Mutating an antibody Fv against a HicB family antitoxin

The binder covered a surface of the target where several strands lie beside a helix. Acidic side chains were spread across both, with hydrophobic residues between them. The target was a bacterial HicB family antitoxin from a type II toxin-antitoxin system, possibly just one domain of it.

Target sequence: MRLVYRVEFETDPKTGQVTAKLPSLNHTADFGDTAEEAVANLRELAAGFVEVLLNEGKAVPPSDATGGGGVFLALEIKEGKRRRRAMSNRRARK

Starting Fv: VH: QVQLQQPGAELVKPGASVKLSCKASGYTATSLPAHWVKQRPGRGLEWIGRIFPDSGKTAYNEKFKSKATLTVDKPSSTAYMALSSLTSADSAVYYCARESGFDAGVLEYWGQGTTLTVSS VL: QAVVTQESALTTSPGETVTLTCRSSTGAVTSTENVNWVQEKPDHLFTGLIGGTGNRVPGVPARFSGSLIGDKAALTITGGQTEDEAIYFCALVLSKSYVFGGGTKLTVL

Modelled complex:
Amino acid sequence: MRLVYRVEFETDPKTGQVTAKLPSLNHTADFGDTAEEAVANLRELAAGFVEVLLNEGKAVPPSDATGGGGVFLALEIKEGKRRRRAMSNRRARK
Amino acid sequence: QVQLQQPGAELVKPGASVKLSCKASGYTATSLPAHWVKQRPGRGLEWIGRIFPDSGKTAYNEKFKSKATLTVDKPSSTAYMALSSLTSADSAVYYCARESGFDAGVLEYWGQGTTLTVSS
Amino acid sequence: QAVVTQESALTTSPGETVTLTCRSSTGAVTSTENVNWVQEKPDHLFTGLIGGTGNRVPGVPARFSGSLIGDKAALTITGGQTEDEAIYFCALVLSKSYVFGGGTKLTVL
């Protein structure tokens, strides 16, 4: 599945450290010495978080609209291996 | 019901290496980072580093970059920290921590710690 | 090196509101530091309460709230209870490391 989220950046004026975060993905955030590094770290953390949501059967926030400019992070999540309990105890969903 | 299981104690000689373990049970956020923290009496808590289980990518506190090596065995849900060239300054309680499945970056779950004693 | 400073000890009473603070030697605490609050109860029982400054972990009582107040991070316990007696650590992300404060011992009498 492909997800796209708007990235917000903040820079610590004292150190130049950059924070990158995804407001639409529960404010997931990571850090770096540059915006590029912060986004690279954020991509890995965000991908892991989305996999957790899928494995737990929780809703994944929809992609952000990309019109109107800004910086966006694209995540490519492997299709559809949800963790499943044995189906002997549950009806299959339609 | 999440538990992070660590050995209670390790006794080692100066100059040796040790590999500390942290086994998660009941923890479903297996792709989120594992963290390690050092505690010495009167010196508070020091963050050592974190590891992403899927890629093996690490980040270290600069102070520990030449001391600690983090690894993960994802199938067994076990994080490891190797400490090298041990001295008495390495005697401490070492905790593992795992991030929340609800808010990444939150150190929700902690082990009870391993007390490492480096005999001098 | 960056130093994170907390009150060493605070005393409160059941039903009272108490605020613990967390200061950085590098300047004002902002959202960029991803403030965490962690509770330690006897026998090394650590539990994360709050991250991202004010995001409460599910299951943590609503009386715990995190915020930025002036130049500091704050943990406020509104209507404190006897089981809230613990040591509370803040942690800030500074220079890509978590930096812990010294911890505040909260006594509830």

All structures and binding outcomes here were estimated by computation, and none was measured. The prefixes H: and L: mark the binder's heavy and light chains, and residues without a prefix belong to the target. Numbering runs sequentially along each chain. Each design was built on the best design so far and compared with it.

1. H:A104M/L:A28P. Predicted outcome: essentially no change in affinity. In CDR-H3, H:Ala104 had packed on Leu45 and Phe49 of the helix, whereas methionine lay against the strand residues His27, Thr28 and Ala29. Position L:28 in CDR-L1 only grazed Lys14, as alanine or as proline. Elsewhere, H:Ser55 gained a backbone hydrogen bond to Glu44, while H:Leu32 left Phe49 and L:Thr32 left Thr19. Gains and losses may have cancelled, and the starting design was kept.

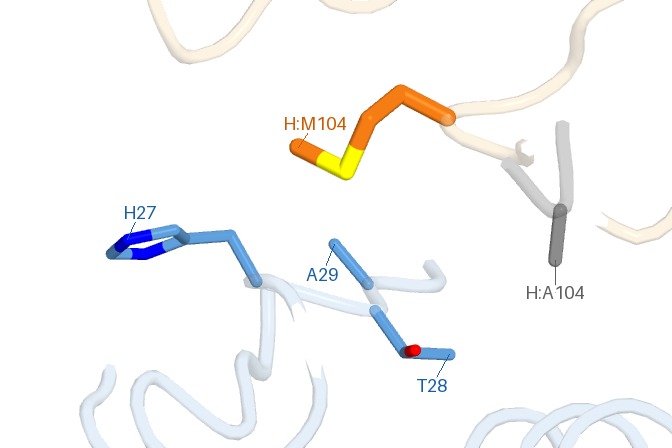
H:A104M near His27, Thr28 and Ala29, with the old binder laid onto the new pose; the old side chain is gray, the new one orange and the target's residues blue. In every panel, a dashed line is a polar contact in that particular model; only those that persist from model to model count as bonds in the text.

2. The interface after L:N34Y was predicted to be more stable. In CDR-L1, L:Asn34 had packed on Phe31, and the tyrosine packed on Ala29 instead, while L:Thr32 lost its contact with Thr19. An aromatic ring can cover more of a nonpolar strand surface than a short amide, which may explain the gain. This became the best design so far.

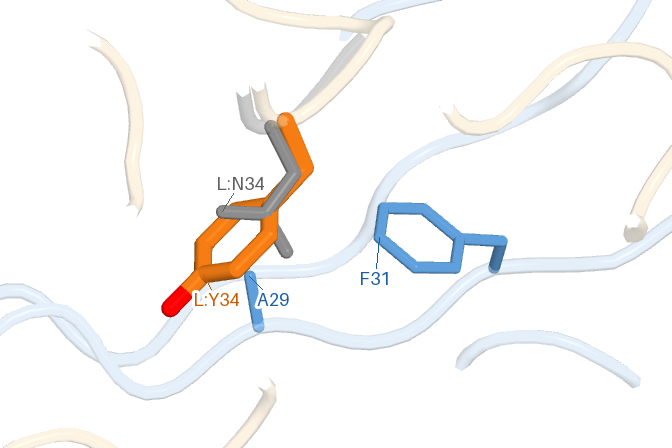
L:N34Y with Ala29 and Phe31 of the target.

3. The L:Y34E substitution reduced predicted affinity. Glutamate still touched Ala29, so the contacts alone did not explain the loss. It probably made a poorer cover for that methyl group than the ring had, and it brought negative charge to an already acidic surface. Tyrosine was retained.

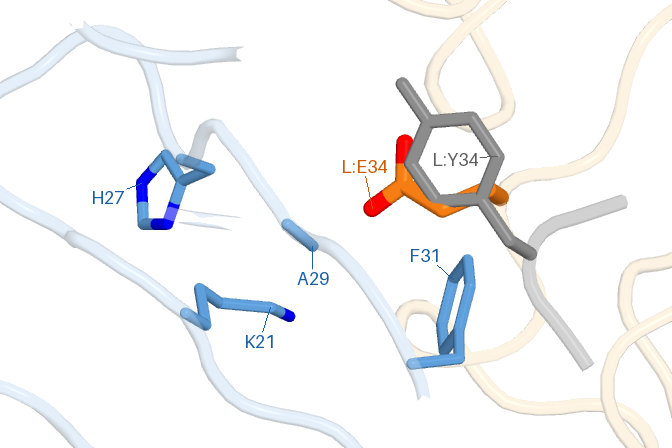
L:Y34E with Lys21, His27, Ala29 and Phe31.

4. H:R50H. Predicted outcome: a large loss of affinity. H:Arg50, in CDR-H2, had formed a salt bridge with Asp30 on a target strand. With histidine, the complex could not be modelled reliably, so no new contacts could be read. Histidine is shorter and mostly uncharged at neutral pH, and presumably could not sustain the ion pair. The mutation was dropped.

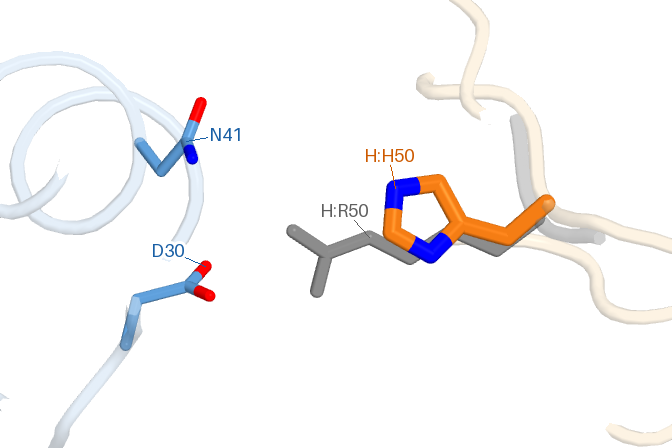
H:R50H with Asp30 and Asn41.

5. The interface after H:P33V/H:S55Y was predicted to be far less stable. H:Pro33 in CDR-H1 had packed on Leu45, and H:Ser55 in CDR-H2 had hydrogen-bonded to Glu44. The variant had no dependable placement on the target. Losing proline's rigidity could have disturbed its loop, or tyrosine could have crowded the helix, but the effects could not be separated. Neither mutation was kept.

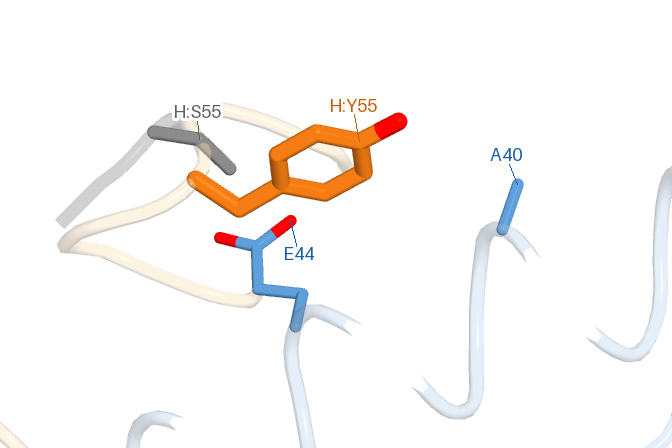
H:S55Y near Ala40 and Glu44, with the variant laid onto the earlier design's pose.

6. The H:R50E substitution sharply reduced predicted affinity. It replaced the positive partner of Asp30 with another carboxylate, likely turning attraction into repulsion. The binding geometry became too uncertain to interpret, and arginine stayed.

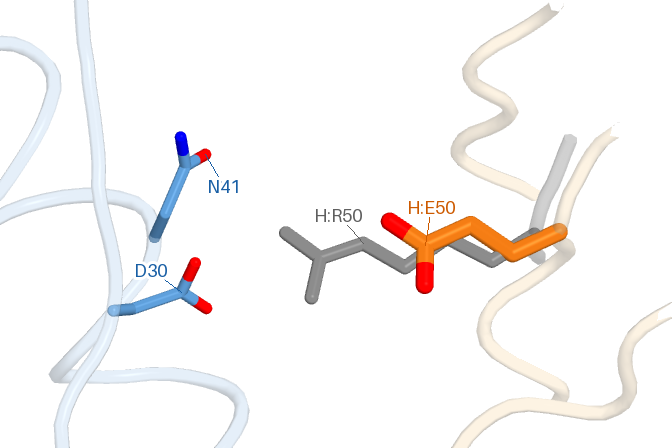
H:R50E with Asp30 and Asn41.

7. H:R50N. Predicted outcome: a large loss of affinity. Asparagine can donate hydrogen bonds, but it has neither the reach nor the charge that arginine offered Asp30. Again no trustworthy complex emerged. Because a neutral residue also fared badly, losing the arginine seemed sufficient to do the damage, even without repulsion. The design was set aside.

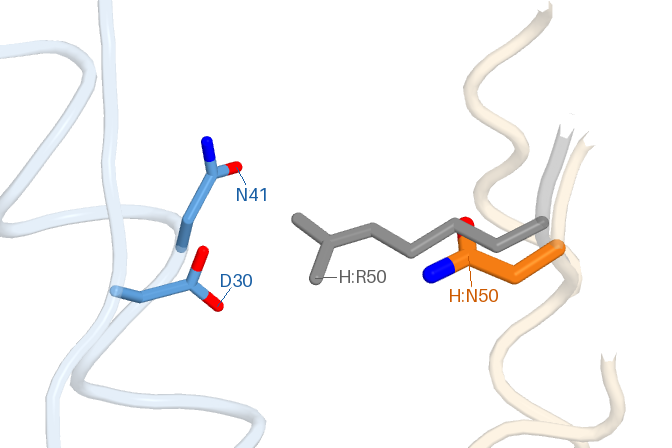
H:R50N with Asp30 and Asn41.

8. The interface after L:K96E was predicted to be less stable. In CDR-L3, L:Lys96 had made salt bridges with Asp33 and Glu37. Glutamate kept the backbone hydrogen bond to Gln17 and the packing on Gly32 and Asp33, and it added a hydrogen bond to the backbone of Asp33. However, its negative charge now sat close to Asp33 and Glu37. The lost ion pairs probably outweighed the new bond, and lysine was retained.

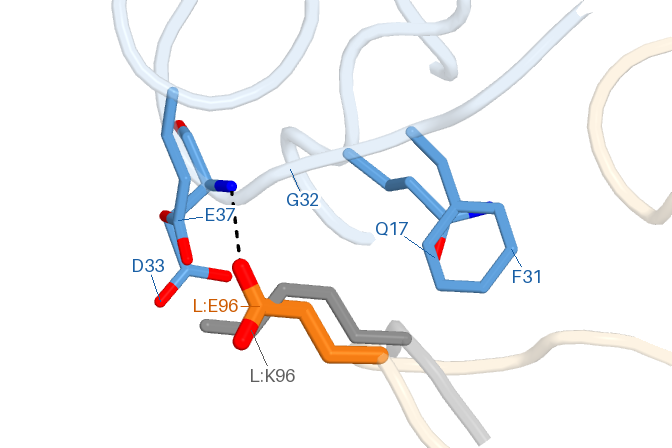
L:K96E with Gln17, Phe31, Gly32, Asp33 and Glu37.

9. The L:G27D/L:L94I substitutions enhanced predicted affinity. In CDR-L1, L:Gly27 had scarcely reached Lys14, whereas aspartate packed against it. Position L:94 in CDR-L3 only brushed Gln17, both before and after. Elsewhere, H:Asp103 gained a backbone-to-backbone hydrogen bond with Asn26, and L:Thr32 began to pack on Asp12. An acid beside a lysine is chemically sensible, but no salt bridge was seen between them, and neither mutation was tested alone. The pair was carried forward in the new best design so far.

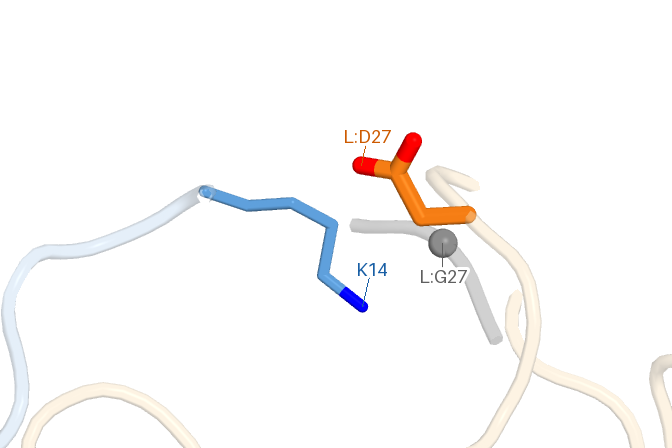
L:G27D with Lys14.

10. H:T30Y/L:K96N. Predicted outcome: loss of affinity. Position H:30 in CDR-H1 made no consistent contact as threonine or tyrosine. At L:96, asparagine kept the backbone bond to Gln17, still touched Gly32, and hydrogen-bonded to Asp33 and the Gly32 backbone. It gave up lysine's salt bridges and its packing on Phe31, Asp33 and Glu37, and the bond from H:Asp103 to Asn26 also disappeared. Removing lysine was the likelier cause, although the pairing left that unproven. Both mutations were discarded.

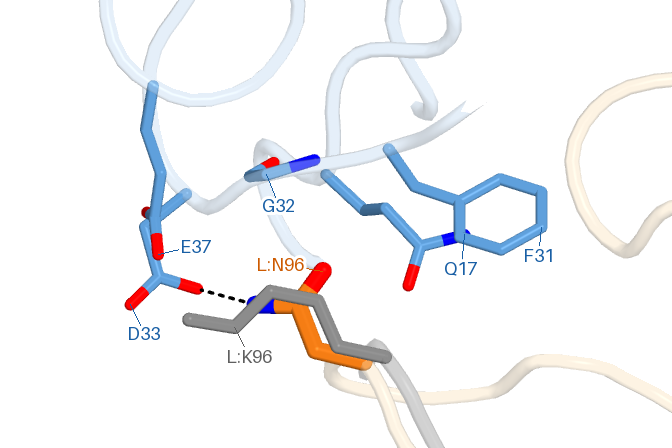
L:K96N with Gln17, Phe31, Gly32, Asp33 and Glu37.

11. The interface after L:T32A was predicted to be less stable. In CDR-L1, L:Thr32 had packed on Glu10 and Asp12, hydrogen-bonded to Asp12 and made a backbone hydrogen bond to Gln17. Alanine kept only the packing on Glu10. A small side chain with a hydroxyl seemed well suited to these acidic residues, since it can donate a hydrogen bond to a carboxylate. Threonine stayed.

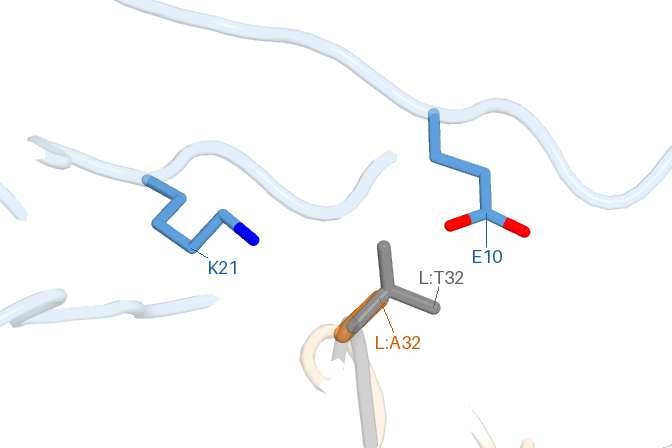
L:T32A near Glu10 and Lys21, with the old binder laid onto the new pose.

12. The L:K96S substitution greatly reduced predicted affinity. Serine held the backbone bond to Gln17 and hydrogen-bonded to Asp33, but lysine's salt bridges and its packing from Phe31 to Glu37 were gone. In CDR-H3, a backbone bond to Asn26 now came from H:Phe102 instead of H:Asp103. A short, neutral side chain apparently could not replace a long, charged one, and the mutation was dropped.

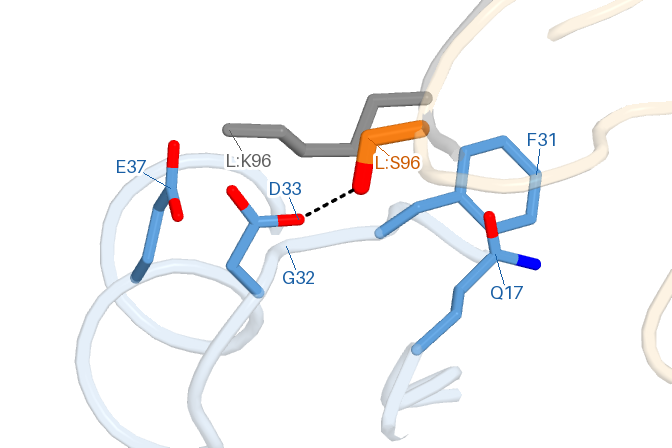
L:K96S with Gln17, Phe31, Gly32, Asp33 and Glu37.

13. L:K96Q. Predicted outcome: a large loss of affinity. Glutamine kept the Gln17 backbone bond, packed on Gly32 and hydrogen-bonded to Asp33, but formed no salt bridge. The binder shifted on the target: H:Thr28 gained a hydrogen bond to Glu56, while H:Asp103 lost its bond to Asn26 and L:Thr32 its packing on Asp12. Restoring some length without the charge thus seemed insufficient, and lysine stayed. The contacts did not explain why serine and glutamine cost more than glutamate had, though glutamate was tested on an earlier design.

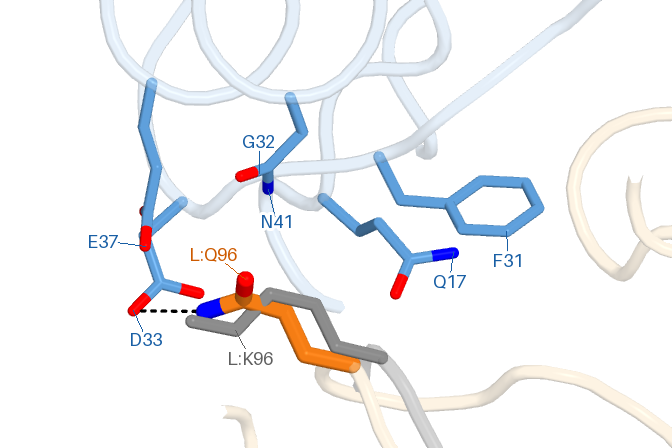
L:K96Q with Gln17, Phe31, Gly32, Asp33, Glu37 and Asn41.

14. The interface after H:S31H/H:R50L was predicted to be far less stable. H:Ser31 in CDR-H1 had packed on Gly48 and hydrogen-bonded to Glu51, while H:Arg50 had paired with Asp30. No credible binding arrangement was found for the variant. Histidine might have crowded the helix, but the earlier replacements of H:Arg50 suggested that losing this arginine was enough to account for the result. Neither mutation was kept.

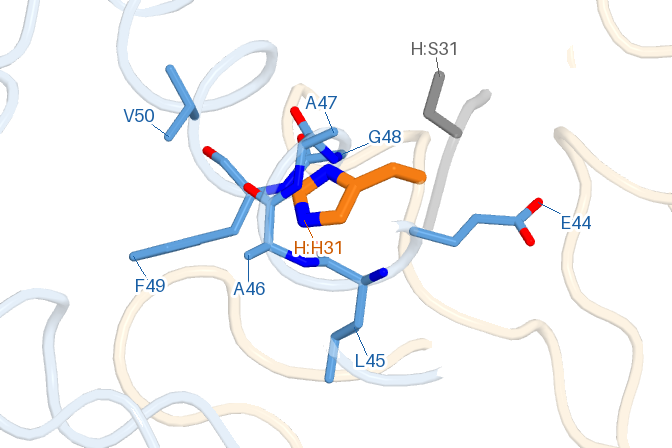
H:S31H beside the target stretch from Glu44 to Val50, with the variant laid onto the earlier design's pose.

15. The L:V93I substitution enhanced predicted affinity. At this CDR-L3 position, valine and isoleucine both packed on Phe31 and made a backbone hydrogen bond to Gln17. Elsewhere, H:Asp103 gained a backbone-to-backbone hydrogen bond with Ala29, and L:Thr32 lost its backbone bond to Gln17. Isoleucine's extra carbon may have filled the space against the aromatic ring more snugly, although its own partners were unchanged. The mutation was carried forward.

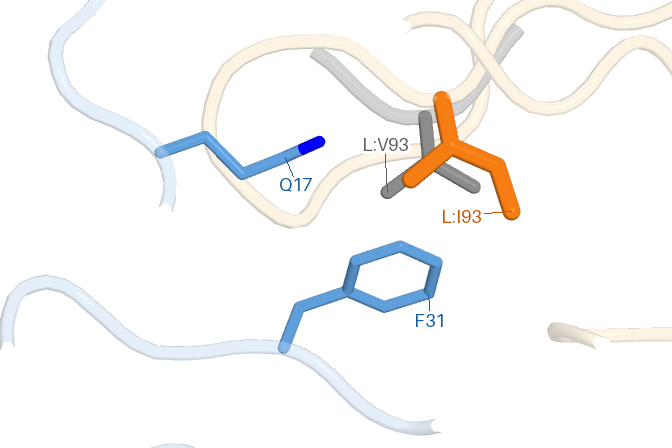
L:V93I with Gln17 and Phe31.

This last design was the best overall. It carried L:G27D/L:N34Y/L:V93I/L:L94I with an unchanged heavy chain. Its interface was modelled with confidence, and its predicted binding was far better than that of the starting Fv.

Final Fv: VH: QVQLQQPGAELVKPGASVKLSCKASGYTATSLPAHWVKQRPGRGLEWIGRIFPDSGKTAYNEKFKSKATLTVDKPSSTAYMALSSLTSADSAVYYCARESGFDAGVLEYWGQGTTLTVSS VL: QAVVTQESALTTSPGETVTLTCRSSTDAVTSTEYVNWVQEKPDHLFTGLIGGTGNRVPGVPARFSGSLIGDKAALTITGGQTEDEAIYFCALIISKSYVFGGGTKLTVL

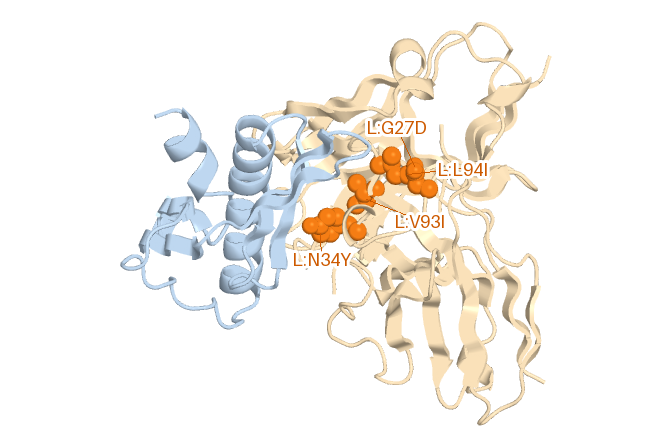
The whole final complex, with the target pale blue, the binder pale orange and the side chains that differ from the start as orange spheres.

For this target, the predictions favored long, positively charged side chains at particular acidic sites: H:Arg50 against Asp30, and L:Lys96 against Asp33 and Glu37. Every design that replaced either fared worse, whether the new residue was neutral or acidic.

Along the strands, they favored the aromatic L:Tyr34, which in the final model packed on Thr19, Lys21 and Phe31 and hydrogen-bonded to Glu10. They also favored the branched, hydrophobic L:Ile93 on Phe31 and the small, hydroxyl-bearing L:Thr32 beside Asp12. An acid was accommodated at L:27 near Lys14, although its benefit was shown only together with L:Ile94. Backbone hydrogen bonds tied CDR-L3 to Gln17, and H:Asp103 to Asn26 and Ala29.

On the helix, the best model placed H:Leu32, H:Pro33 and H:Phe52 over the nonpolar patch of Leu45, Gly48, Phe49 and Val52, with H:Ser31 and H:Ser55 bonding to Glu51 and Glu44 at its edges. None of these was varied alone, so their individual needs remained uncertain. The predictions argued most clearly against giving up the positive charge at H:50 or L:96, placing an acid at L:34, or trimming L:32 to alanine.